# Pairing with the strand edges of a Bacillota sporulation protein

A phenylalanine near the end of the chain marks the binding site on this target, a sporulation protein from Bacillota. It sits among leucines and isoleucines on one of two strands available for backbone pairing.

Target: MSRKRIKTGIRKVRPRIDLLGRALELPPGTLEKGPHIELSTNREAVVDGCRGVIDYNEDRIKLNLGRGTVTFKGRNLQISSFNQSLAVIRGFILSLEFNM

Starting minibinder, 93 residues: MARSMRGVIEFETEDPEVFSRERIYPDPDGGLVIEVTVEVDDLDDEVVREILAEVDEAFAAMRASTRGAPLLVIINIEDRRGRRRVRRRRLRQ

Modelled complex:
């Protein structure tokens, strides 16, 4: 019962990302405070406040957030970009375990 | 402090029939915010009720595993015409 499909006519929608879109998709104060994680369905995650990569393979990515960690489990996982403290994870994300 | 938050969010393993965005970030007042945005074709009371029930069920399970920190859950349900419903759940862990 903890994992259940919503049975409505919900359709696939992803907000358009423009040149400033990363800031528009992140909560206010993301750059000044602790870590922020945004997931888009189960295909993409944006992690702001990433300090480093602890584990990285196609089934598992674990990131250091300074004050905690986040672990993505899934299939075909990749870090598609990592600039400064912003990491983008893509793939089939089956679960996210966090300590923040 | 001892008010850190641990939790697990699980997703369907196949093609999802539900497309959503989740944002997870620290609450400035302590604890954690999980903001869920679900997109639907049309807003009606039955669709909203079903989505809220699904989200409540998922977070009831998470609450059992994440004791010790407050949790604010924000649920946004939006249609393609820009109409939206917002519900807030403040959960004691």
């Amino acid at each position: 019962m903890s994992r259940k499909r919503i049975k409505t006519g919900i359709r696939k929608v992803r907000p358009r990302i423009d040149l400033l879109g990363r800031a528009l998709e992140l909560p206010p104060g993301t750059l000044e405070k602790g870590p922020h994680i945004e997931l888009s369905t189960n295909r993409e995650a944006v992690v702001d406040g990433c300090r480093g990569v602890i584990d990285y393979n196609e089934d598992r990515i674990k990131l250091n957030l300074g004050r905690g960690t986040v672990t993505f489990k899934g299939r075909n996982l990749q870090i598609s970009s990592f600039n400064q403290s912003l990491a983008v994870i893509r793939g089939f994300i089956l679960s996210l375990e966090f300590n923040m | 402090m001892a008010r850190s938050m641990r939790g697990v969010i699980e997703f369907e393993t196949e093609d999802p029939e539900v497309f959503s965005r989740e944002r997870i970030y620290p609450d400035p007042d302590g604890g954690l915010v999980i903001e869920v945005t679900v997109e639907v074709d049309d807003l009606d009371d039955e669709v909203v009720r079903e989505i809220l029930a699904e989200v409540d069920e998922a977070f009831a399970a998470m609450r059992a595993s994440t004791r010790g920190a407050p949790l604010l859950v924000i649920i946004n349900i939006e249609d393609r015409r820009g109409r939206r419903r917002v519900r807030r759940r403040r959960l004691r862990q």

Binder strand 1 pairs with target L96, F98 and M100, and strand 2 with target I37, L39 and T41. All structures and effects on binding here are a prediction model's judgments, not measurements. Substitutions are always in the binder, and each design is built on and compared with the running best.

## Strand 2 and its hydrophobic partners

R23->H/I24->Y replaces an arginine lying against target E38 and an isoleucine that pairs with target I37 and touches F98. The design is a far poorer predicted binder and is dropped. It has no reliable bound arrangement, so neither substitution can be singled out.

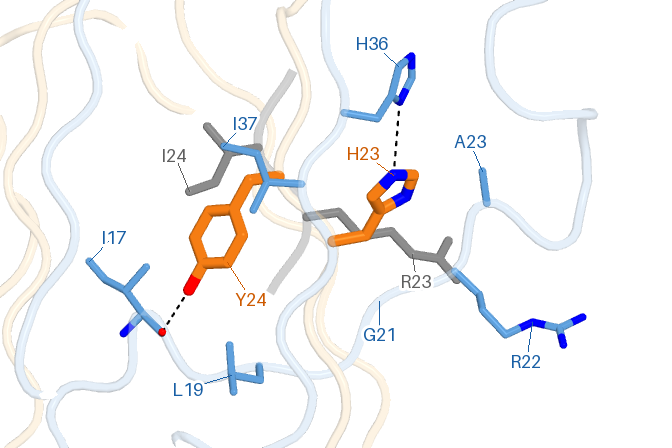
R23->H/I24->Y near target R22, H36 and I37, with old side chains gray, new ones orange and target residues blue. These views use one predicted model apiece and draw its polar contacts as dashes; the text follows the consensus of the predictions, so the two can differ.

E14->L/E22->I changes a loop glutamate that grazes target N42 and R43, and a strand glutamate that pairs with and rests on target L39. The pair is predicted to be advantageous and is kept. The binder shifts: I22 retains both contacts, F11 and I24 reach target L96, and L14 has no steady partner. A nonpolar neighbor probably suits target L39, though the substitutions are not tested separately.

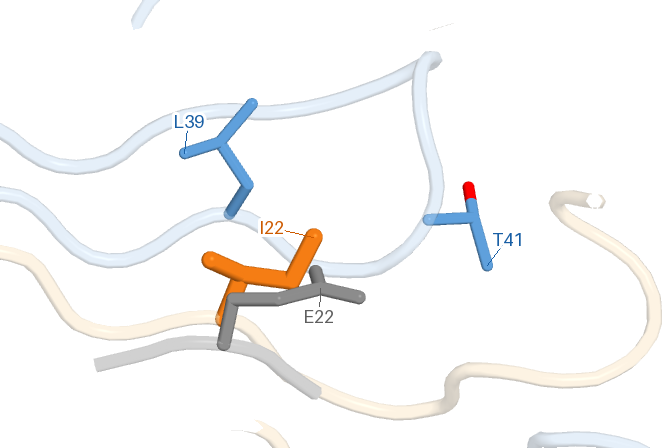
E22->I beside target L39 and T41.

I22->F/I24->L/D41->N alters side chains touching target L39, L96 and R11, respectively. The predicted effect is neutral, and the running best stands. F22 still meets target L39, L24 contacts target I37, F98 and M100, and loop residue N41 loosens from target R11. Strand 2 seems to accept several hydrophobic shapes.

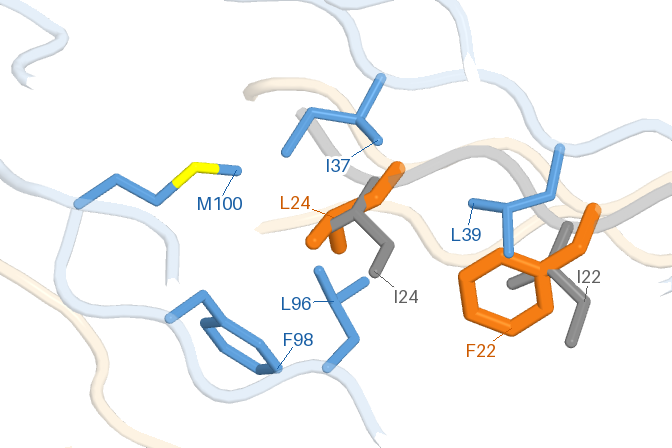
I22->F/I24->L among target I37, L39, L96, F98 and M100.

I22->M changes only the residue against target L39. This design is a better predicted binder and becomes the running best. Methionine keeps the same contacts, while I24 regains target F98. Its flexible, unbranched chain may let the strand settle more comfortably.

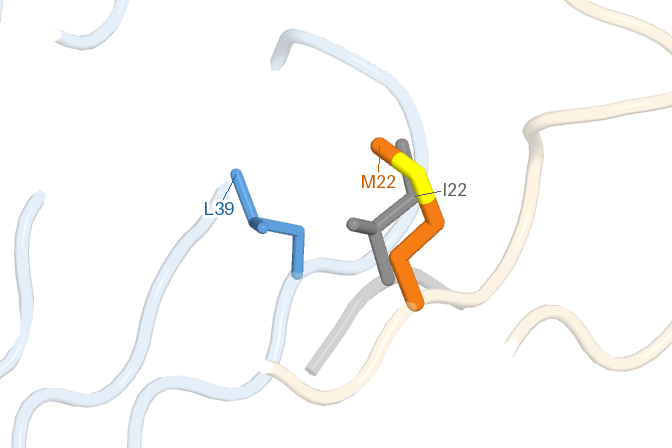
I22->M next to target L39.

## Strand 1 and the flanking contacts

I9->A/L32->M/E54->L changes a strand 1 residue covering target L96 and F98, a strand 3 residue also on F98, and a helix residue on target I6. The combination is predicted to be damaging and is discarded. A9 keeps only its backbone bond, M32 stays on target F98, and L54 turns to target R3. Lost hydrophobic cover at position 9 is a plausible cause.

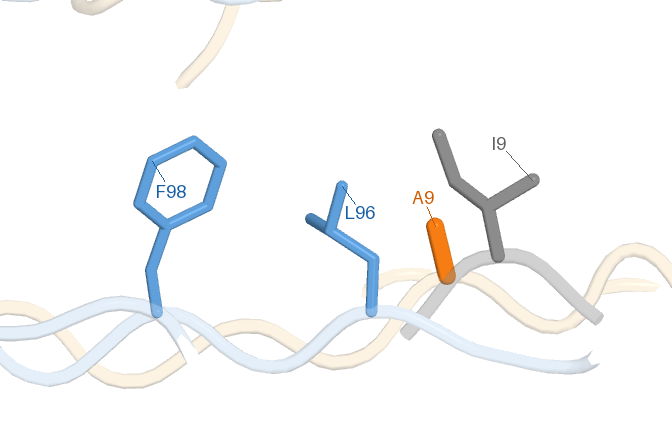
I9->A opposite target L96 and F98.

In S20->N/R21->E/D41->E, the old serine touches target V13 and pairs with T41, the arginine lies near target R22, and the aspartate contacts target G9 and R11. The result is a poorer predicted binder and is set aside. E21 forms a salt bridge with target R22 but approaches the target's negative E38. N20 adds a bond to the backbone of target V13, and E41 preserves the aspartate's contacts. The new repulsion, with lost packing on target L96 and F98, may outweigh the gains.

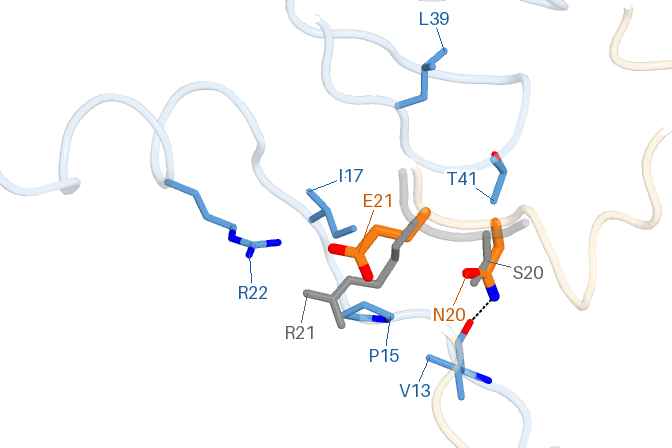
S20->N/R21->E with target V13, I17, R22 and T41.

E17->A trims a loop residue that skims target K7 and I10. It is predicted to be tolerated, but is not adopted. Alanine still brushes target I10, suggesting the glutamate contributes little here.

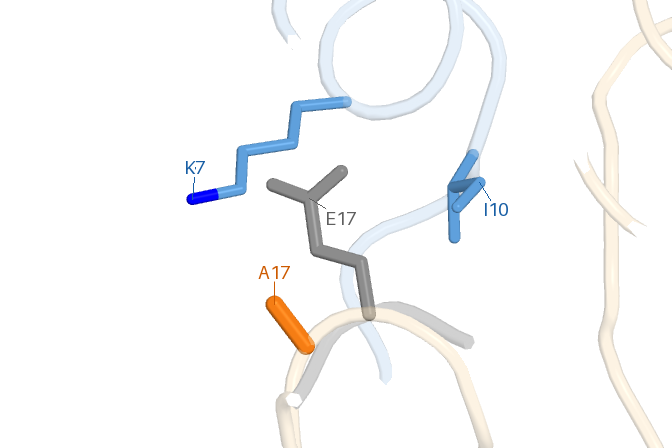
E17->A near target K7 and I10.

V40->T puts a hydroxyl into a strand 3 side chain resting on target G9 and I10. The change is predicted to be deleterious, so valine stays. Threonine only grazes target G9, and neighboring E39 loses its hold on target R11. Since the two side chains are similar in size, polarity is the likely problem.

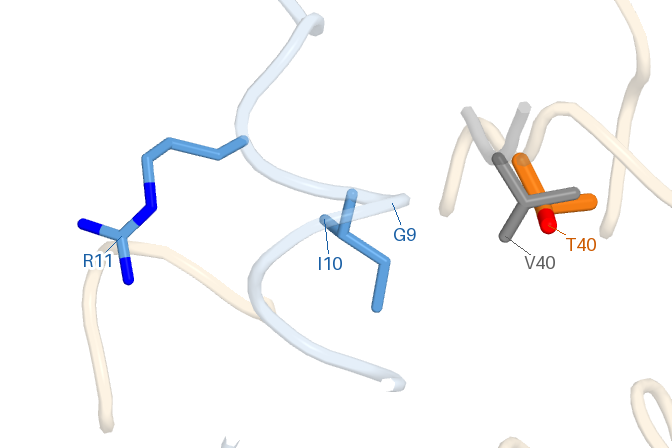
V40->T beside target G9, I10 and R11.

## Along the target's C-terminal strand

V8->A/E10->S/V86->T replaces a valine on target E97, a glutamate skimming target L94 and S95, and a strand 5 valine with no steady target contact. Together they are predicted to be beneficial, and all are carried forward. A8 and S10 touch the target only lightly, and T86 remains unengaged. Binder V18 gains target I6, but R6 loses its salt bridge to target E97; the contacts do not explain the improvement.

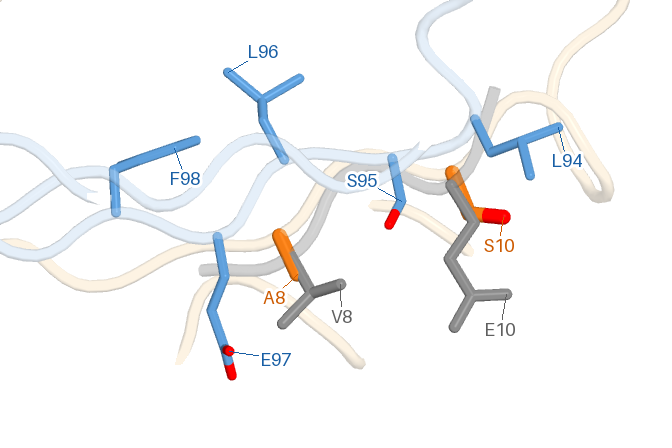
V8->A/E10->S along target L94 to F98.

F11->S removes a loop ring lying against target N42 and I93, on a residue whose backbone bonds to target L94. It is predicted to be severely damaging and is rejected. Serine holds no steady contact, even through its backbone. The ring probably both covers nonpolar surface and positions the loop for pairing.

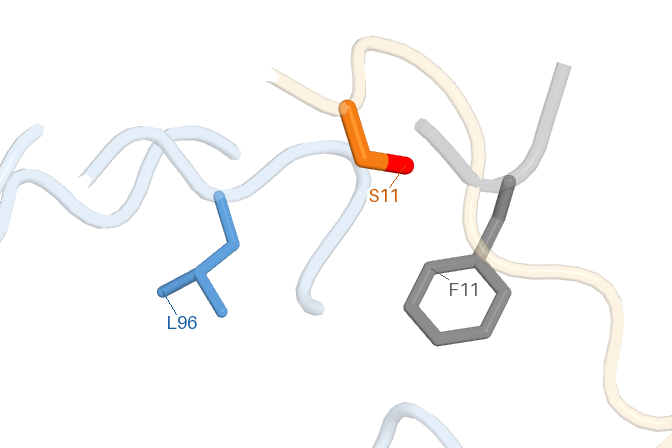
F11->S near target L96, with the old binder laid onto the new pose.

G7->A/V38->Q alters a glycine paired with target F98 and a strand 3 valine just reaching target I10. This poorer predicted binder is not kept. A7 retains the backbone bond, but the binder shifts, I9 leaves target F98, and Q38 finds no lasting partner. The added methyl may crowd the pairing, although glutamine could also be responsible.

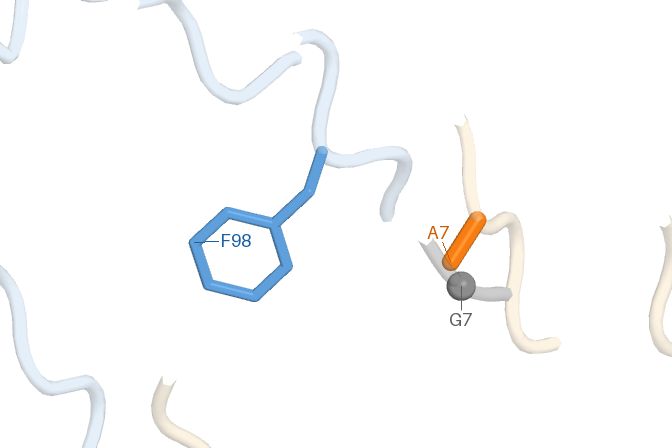
G7->A opposite target F98.

## The basic flank and the strand ends

R21->K/D41->E keeps both charges, at a residue near target R22 and one contacting target G9 and R11. The pair is predicted to be neutral, leaving the running best unchanged. K21 no longer approaches target R22, and E41 preserves the aspartate's contacts. Any electrostatic relief may be offset by lost contacts with target I6.

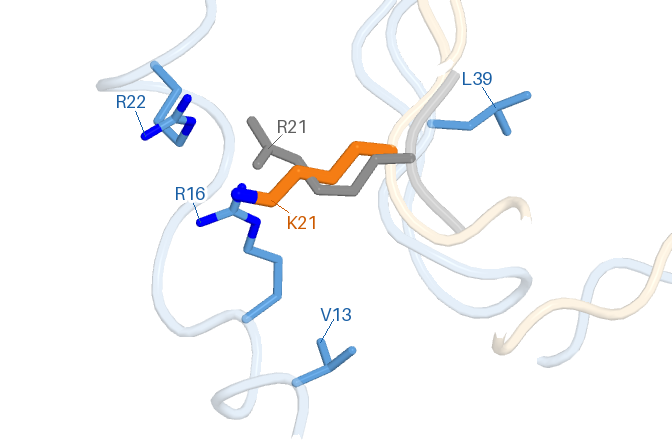
R21->K among target V13, R16, R22 and L39.

I9->P/P26->R/E39->M replaces the isoleucine on target L96 and F98, a proline against target P35, and a glutamate salt-bridged to target R11. The design is predicted to be strongly deleterious and is abandoned. No dependable complex emerges. Proline lacks the amide hydrogen used in strand pairing, making position 9 a reasonable but unproven suspect.

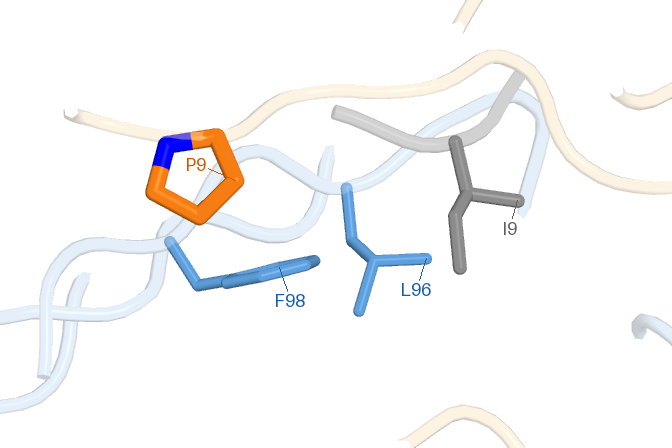
I9->P by target L96 and F98, with the variant laid onto the earlier design's pose.

M5->N/V40->I/D45->E changes a methionine paired with target M100, a valine now only brushing target G9 to R11, and a helix aspartate without a steady partner. A better predicted binder results and takes over as the running best. N5 adds a hydrogen bond to the backbone of target M100, I40 settles on target G9 and I10, and E45 stays unengaged. Either gain could help, as could a new salt bridge from binder E46 to target R5.

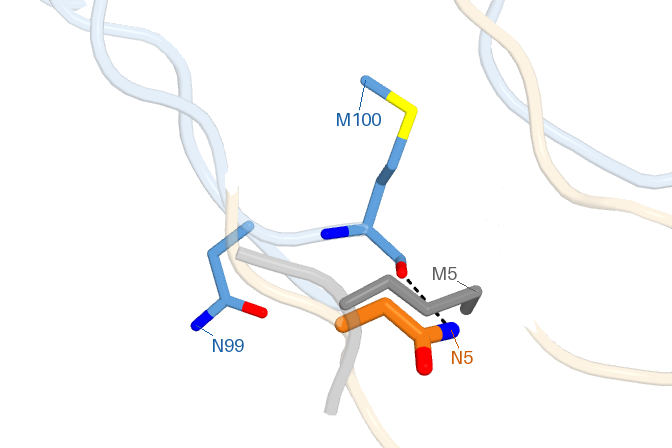
M5->N beside target N99 and M100.

E17->D/E39->L/E50->R replaces glutamates that form salt bridges with target K7, R11 and R5, respectively. The set is predicted to be tolerated, without displacing the running best. All these bridges vanish, though L39 of the binder keeps its backbone bond to target R11. Such ion pairs may be worth little, or new packing by binder F11 and F19 may compensate.

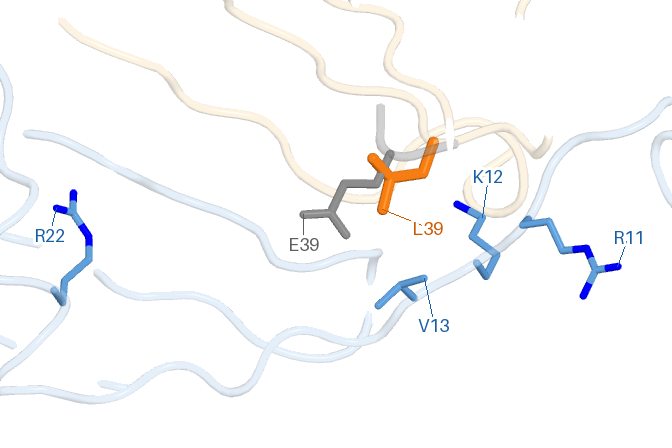
E39->L with target R11, K12, V13 and R22.

S20->H enlarges the strand 2 residue paired with target T41. Its predicted effect is neutral, and serine remains. Histidine keeps the pairing, touches target V13 and bonds to the backbone of target R11, while binder E17 loses its bridge to target K7. Added contacts evidently need not bring a net gain.

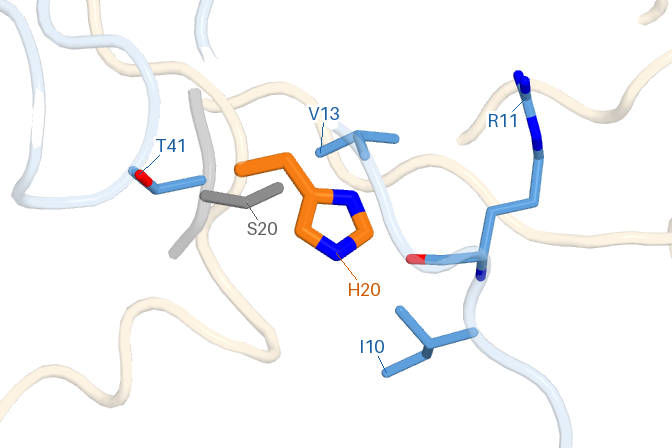
S20->H near target I10, R11, V13 and T41.

E12->D/S20->D shortens a loop glutamate grazing target L94 and puts a charge on the residue paired with target T41. The pair is predicted to be advantageous and is retained. D20 keeps its backbone bond and forms a salt bridge with target R16, while D12 remains peripheral. Charge complementarity at position 20 is the likelier explanation, since neutral histidine brings no gain, but no design isolates it.

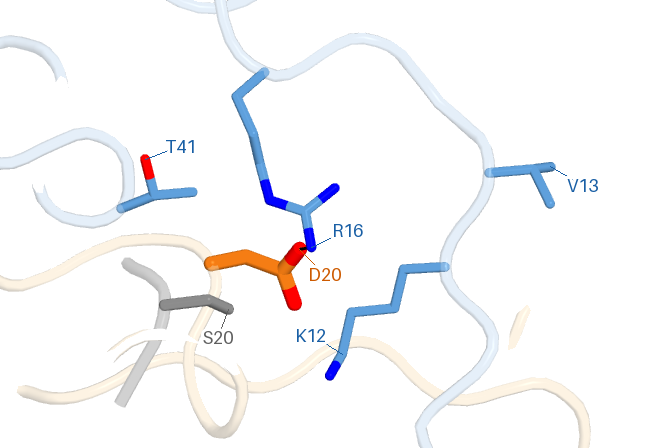
S20->D with target K12, V13, R16 and T41.

## What the site favors

The design with E12->D/S20->D is the overall best, and a far better predicted binder than the start. In all, it carries M5->N/V8->A/E10->S/E12->D/E14->L/S20->D/E22->M/V40->I/D45->E/V86->T.

Final sequence: MARSNRGAISFDTLDPEVFDRMRIYPDPDGGLVIEVTVEIDDLDEEVVREILAEVDEAFAAMRASTRGAPLLVIINIEDRRGRRRTRRRRLRQ

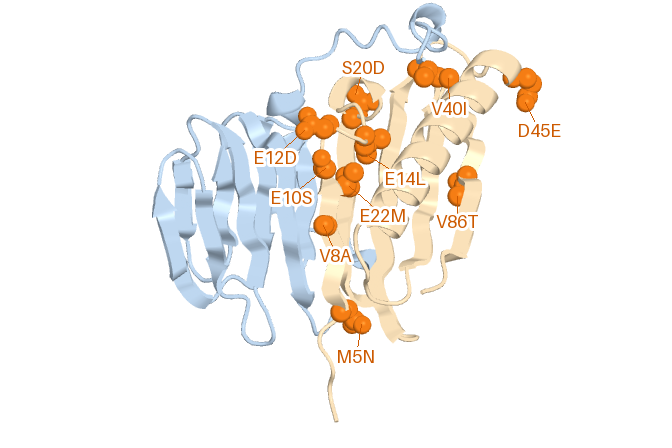
The final complex, with the target pale blue, the binder pale orange and side chains that differ from the start as orange spheres.

The predictions favor backbone pairing along both target strands, through binder positions 5, 7, 9 and 11 on one side and 20, 22 and 24 on the other, backed by hydrophobic side chains. Single substitutions support phenylalanine at 11, methionine at 22 and a nonpolar residue at 40. Combined substitutions suggest glycine at 7, isoleucine at 9, an aliphatic residue at 24, asparagine at 5, small residues at 8 and 10, and aspartate at 20 facing target R16. Peripheral salt bridges from positions 17, 39 and 50 appear dispensable.

The predictions disfavor small polar replacements at 11 and 40 and, less certainly, alanine or proline at 9, tyrosine at 24, and an acid at 21 near target E38.